Q: What surface of the target does the binder cover?

A: The target is N-formylglutamate amidohydrolase from Nitrosomonas communis. The binder, a 79-residue minibinder, covers a largely hydrophobic stretch of helix and loop and reaches onto neighbouring strands. All structures and binding effects here are computed, not measured.

Q: Here is the target sequence: MKTQFIAMPMFKADEPGKATESVTVPHVLLVIGIHREELDFGKEVSAMINAEDVAVLTVPEVISGRRLRADQLLQYEHLHQRLYTQLLSHVTEQYMALIDLHTGEDQNGPKADFFCADQALREQLEKRIHGDANLLDQRVRLIPLDTPGLLHVVTVIPEAIWNNSDFRYIGLEIYLPETKAGRIAACHLTNYLIDIIADCFRD

And the starting binder, our first incumbent: MFDGKEFLEEIRDTLERYLASGKYDEALNRDMRRLLRDARRLLRYIDRIGEMDIESMIELGKIIRKLKPILRRVEAADQ

The first candidate has L to E at position 67, where the binder's helical leucine grazes target A70 and L73. Does that weaken or strengthen the grip?

A: Neither, the predicted grip is essentially unchanged. Glutamate brushes the same residues, so the position seems peripheral enough to tolerate charge.

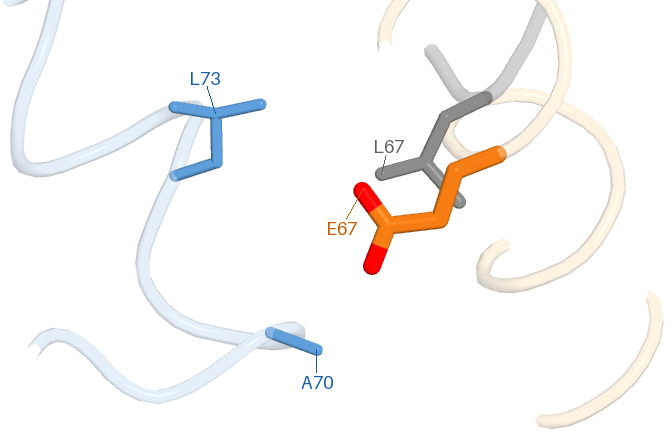
L to E at position 67, with the old side chain gray, the new one orange, and target A70 and L73 blue. Here and below, any dashes link polar atoms that lie close in one sampled model; a bond that most other predictions lack is treated as absent in the text.

Q: Binder I58 rests against target T147 and L150. Does I to V at position 58 improve affinity?

A: No, computed affinity is steady. The shorter valine keeps L150 and lets go of T147, apparently at little cost.

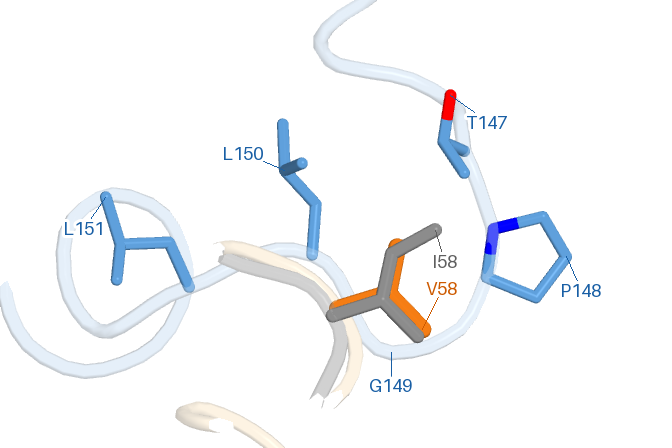
I to V at position 58, with target T147 and L150.

Q: Binder M1 lies against target H102 and I157, its backbone hydrogen-bonded to E173. What does M to G at position 1 do to affinity?

A: Raises it, by prediction, and this becomes the incumbent. Glycine's backbone keeps the E173 bond and adds bonds to target E38 and the T103 backbone. Shedding the side chain probably lets the chain's tip settle among these polar groups.

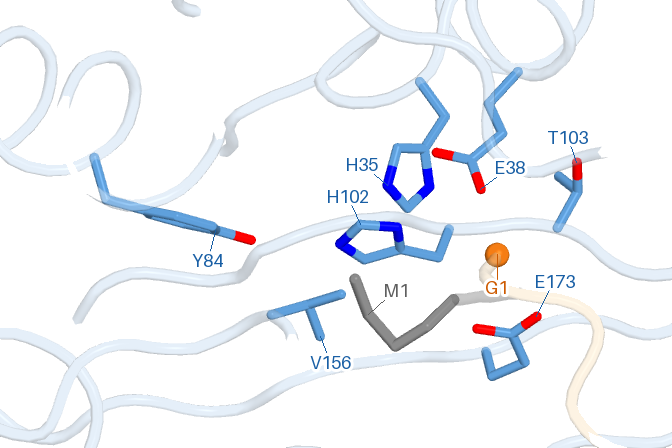
M to G at position 1, with target E38, T103 and E173.

Q: With those backbone bonds in place, does G to K at position 1 loosen or tighten the grip?

A: Loosens it in the model. Lysine forms a salt bridge with target E105 and backbone bonds to H35 and E38, but loses T103 and E173. A long side chain seems to unseat the tip.

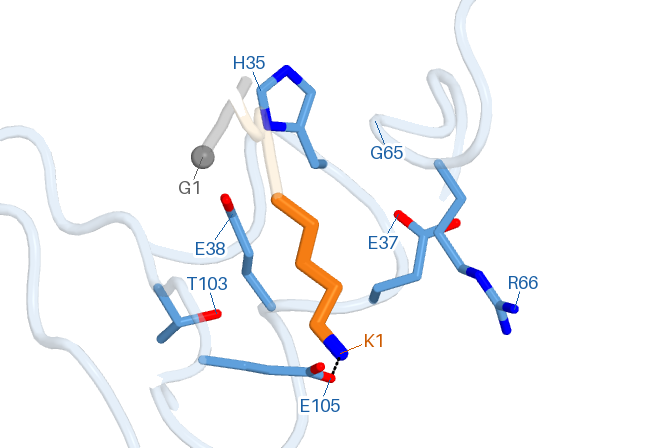
G to K at position 1, with target H35, E38 and E105.

Q: Binder E51 forms a salt bridge with target R141 but sits near the like-charged D106. Does E to Y at position 51 improve affinity?

A: No, predicted affinity holds level. Tyrosine only skims R141. Losing an attraction and a repulsion together may even out.

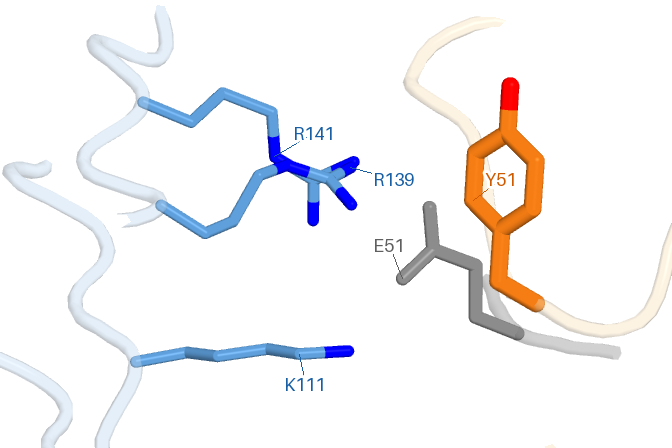
E to Y at position 51, with target R139 and R141.

Q: In the incumbent, binder L67 just reaches target L73. What does L to I at position 67 do?

A: Leaves modelled affinity about the same. Isoleucine makes the same glancing contact, which, like the glutamate result, suggests a marginal position.

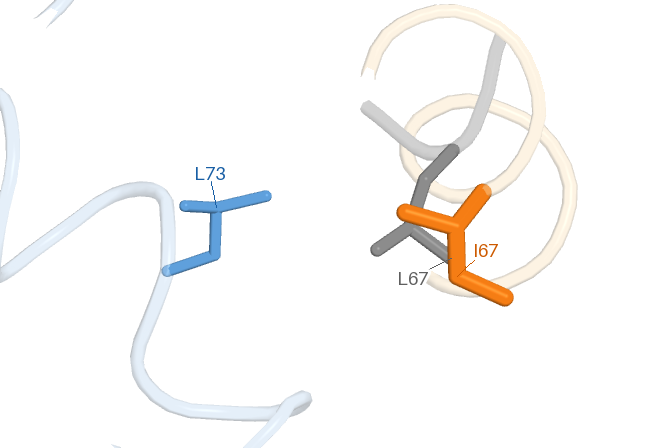
L to I at position 67, with target L73.

Q: Binder I58 now leans on target T147. Does I to T at position 58 weaken or strengthen the grip?

A: Neither, as computed. Threonine meets target G149 instead. With valine also tolerated, a large hydrophobic side chain looks unnecessary here.

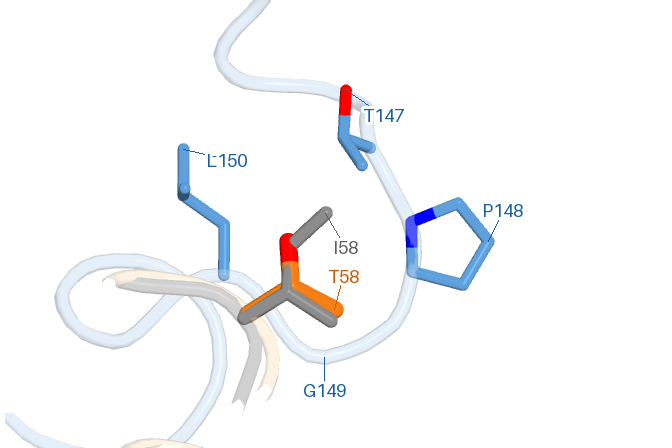
I to T at position 58, with target T147 and G149.

Q: Binder D3, in the opening loop, makes a salt bridge with target R66. Does D to F at position 3 improve affinity?

A: Yes, predicted affinity improves, making this the incumbent. The pose shifts, and the ring nestles among target L68, L73, Y76, V154 and V156, with a backbone bond to V154. Binder F2 moves from target L68 and Y76 to H102 and F115. Burying these rings plausibly outweighs the salt bridge.

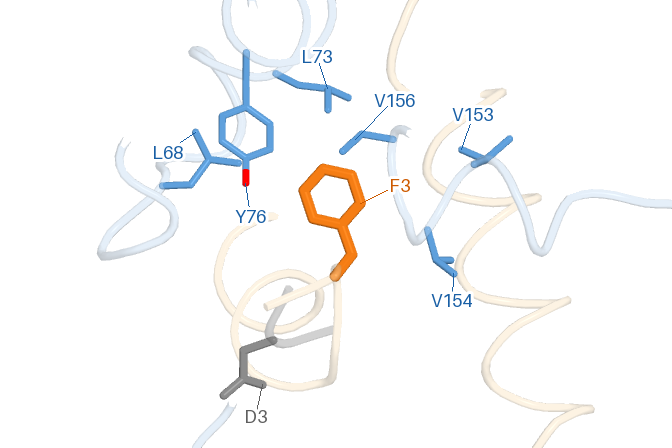
D to F at position 3, the old binder overlaid on the new pose, with target L68, L73, Y76 and V156.

Q: Binder G1 now bonds through its backbone to target H35, E38 and T103. What does G to N at position 1 do?

A: Lowers expected affinity. Asparagine hydrogen-bonds to target H35, H80 and Y84, but gives up E38 and T103. As with methionine and lysine, a side chain appears to obstruct the backbone's fit.

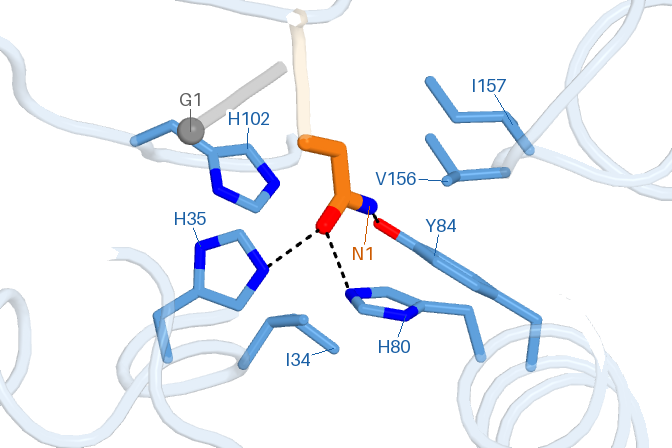
G to N at position 1, the old binder overlaid on the new pose, with target H35, H80 and Y84.

Q: Binder F2 sits among target H102, F115, T155, I157 and E173. Does F to M at position 2 weaken or strengthen the grip?

A: Weakens it, in the prediction. Methionine turns toward target H35, G65, L68, Y76 and H80, and binder G1 loses its bonds to H35 and E38. The ring probably holds this loop in place.

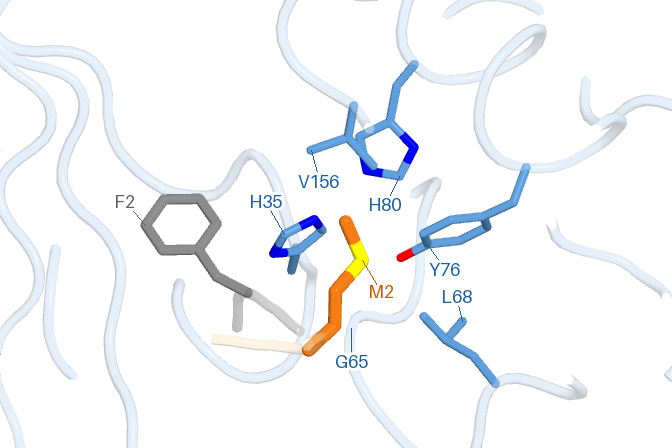
F to M at position 2, the old binder overlaid on the new pose, with target H35, L68 and Y76.

Q: Binder F3 occupies the patch around target L68, Y76 and V154. Does F to W at position 3 improve affinity?

A: No, computed affinity drops. Tryptophan keeps target L68, L73, Y76 and V156 but loses V154, backbone bond included. The larger ring may be too bulky to sit as snugly.

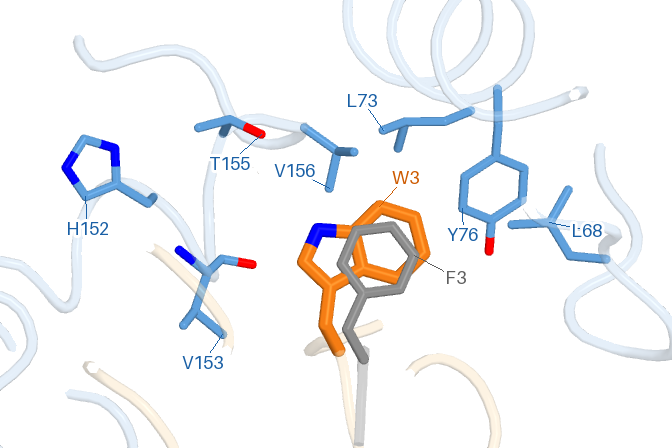
F to W at position 3, with target L68, L73, Y76 and V156.

Q: Back at binder F2, between target H102, F115 and their neighbours, what does F to L at position 2 do?

A: Lowers predicted affinity. Leucine retains only target F115, and binder F3 slips off V154. Hydrophobicity without a broad, flat ring seems insufficient.

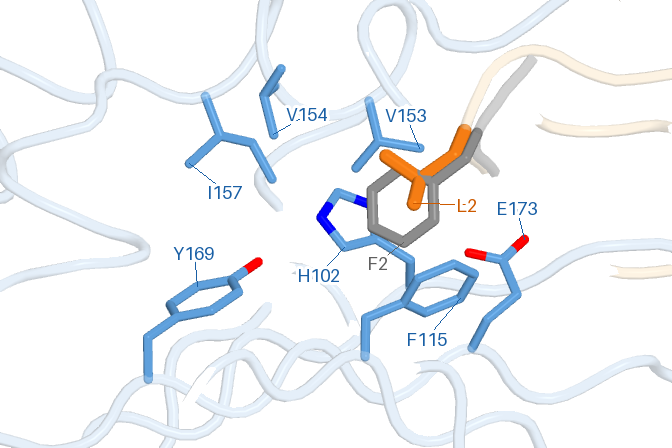
F to L at position 2, with target H102, F115 and I157.

Q: Binder L60, in the third helix, touches target V154. Does L to W at position 60 loosen or tighten the grip?

A: Loosens it, as modelled. Tryptophan lies against target V153, while binder F3 leaves target L73 and binder G1 loses its bond to target H35. The bulk probably displaces the opening loop.

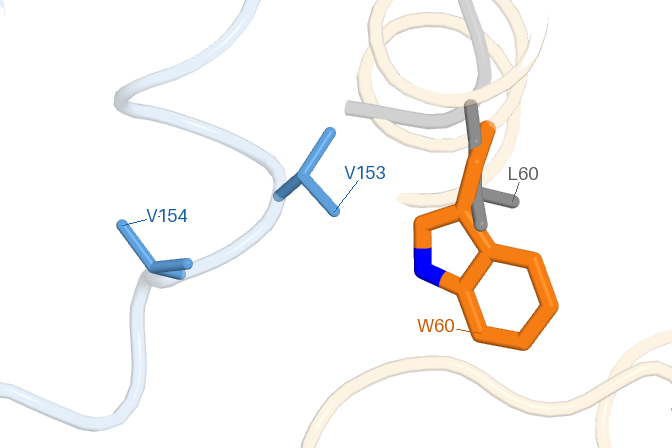
L to W at position 60, with target V153 and V154.

Q: Binder M52, in a loop, bonds to target R141 through its backbone. Does M to F at position 52 improve affinity?

A: Yes, predicted affinity improves, and this candidate becomes the incumbent. The backbone bond persists, the ring gains no target contact, and binder E51 loses a salt bridge with target R139. The contacts don't explain the gain.

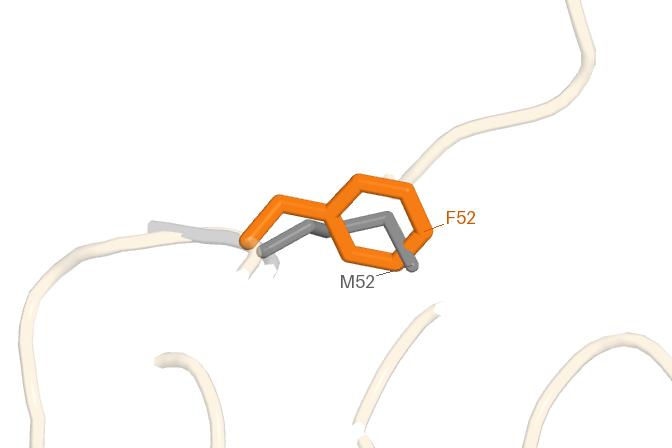
M to F at position 52, with no target residue close enough to draw.

Q: Binder F2 contacts target H102, F115 and I157, and its backbone bonds to E173. What does F to H at position 2 do?

A: Lowers computed affinity. Histidine touches target F115, V154 and E173 and hydrogen-bonds to Y175, but leaves H102 and I157. A smaller, polar ring apparently fills the site less well.

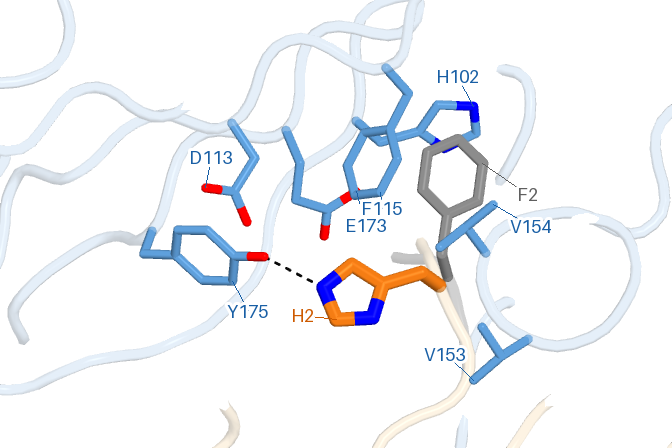
F to H at position 2, with target H102, F115, E173 and Y175.

Q: Binder F3 lies against target L68, L73, Y76 and V156. Does F to A at position 3 weaken or strengthen the grip?

A: Weakens the predicted grip greatly. Alanine abandons that whole patch and touches only target H152. A methyl group presumably cannot replace the buried ring.

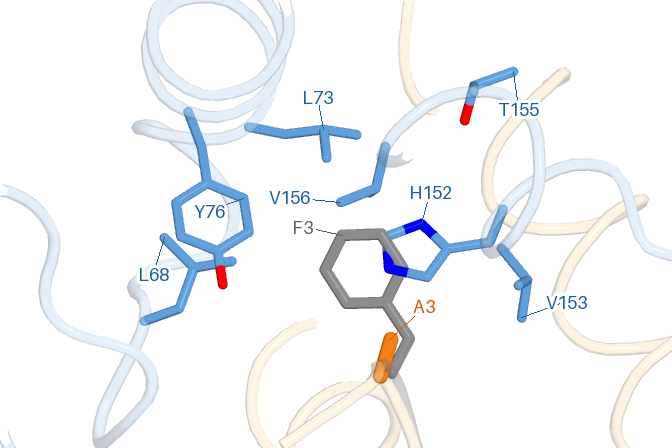
F to A at position 3, with target L68, L73, Y76, H152 and V156.

Q: Binder D53 makes faint contact with target R141. Does D to Q at position 53 improve affinity?

A: No, expected affinity is steady. Glutamine stays just as distant, so the charge seems to matter little.

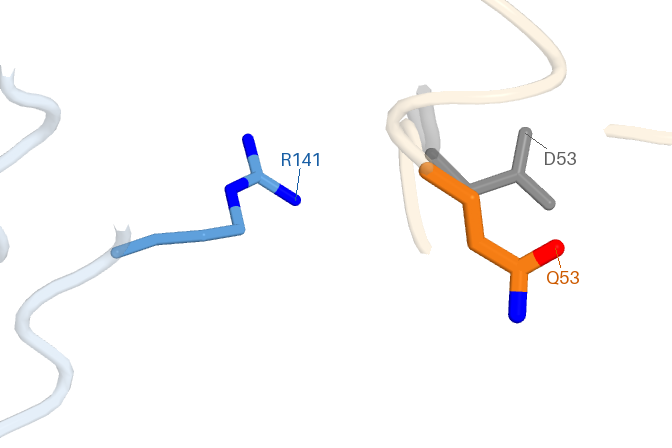
D to Q at position 53, with target R141.

Q: Which design comes out best overall?

A: The one carrying M to G at position 1, D to F at position 3 and M to F at position 52. It is predicted to bind far better than the start, with a confidently modelled interface.

Its sequence is: GFFGKEFLEEIRDTLERYLASGKYDEALNRDMRRLLRDARRLLRYIDRIGEFDIESMIELGKIIRKLKPILRRVEAADQ

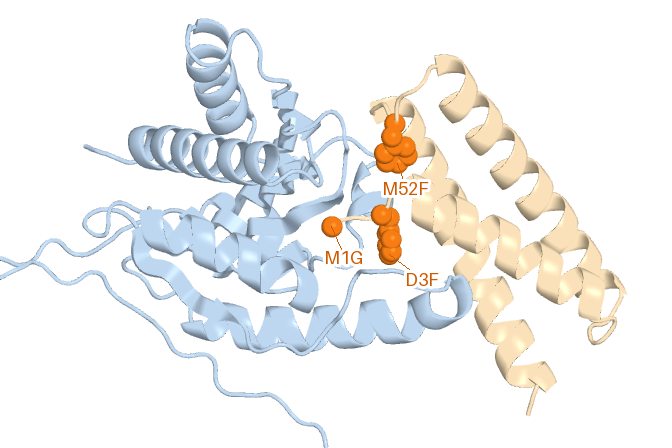
The final complex, target pale blue and binder pale orange, with side chains that differ from the start as orange spheres.

Q: What does this target want from a binder?

A: The predictions favor a closely fitted opening loop. Glycine at position 1 offers its backbone to target H35, E38 and T103. Phenylalanine at position 2 sits against target H102, F115 and I157, and another at position 3 covers target L68, L73, Y76 and V156. Phenylalanine is also favored at position 52, for unclear reasons.

Binder F7, M57, K68 and L71 add hydrophobic contacts, and K68 pairs with target E77, though no substitution tests them. Binder positions 51, 53, 58 and 67 tolerate the changes tried.

The predictions argue against side chains at position 1, even ones offering new polar bonds, against methionine, leucine or histidine at position 2, and against tryptophan at positions 3 and 60. Above all, they disfavor shrinking position 3 to alanine.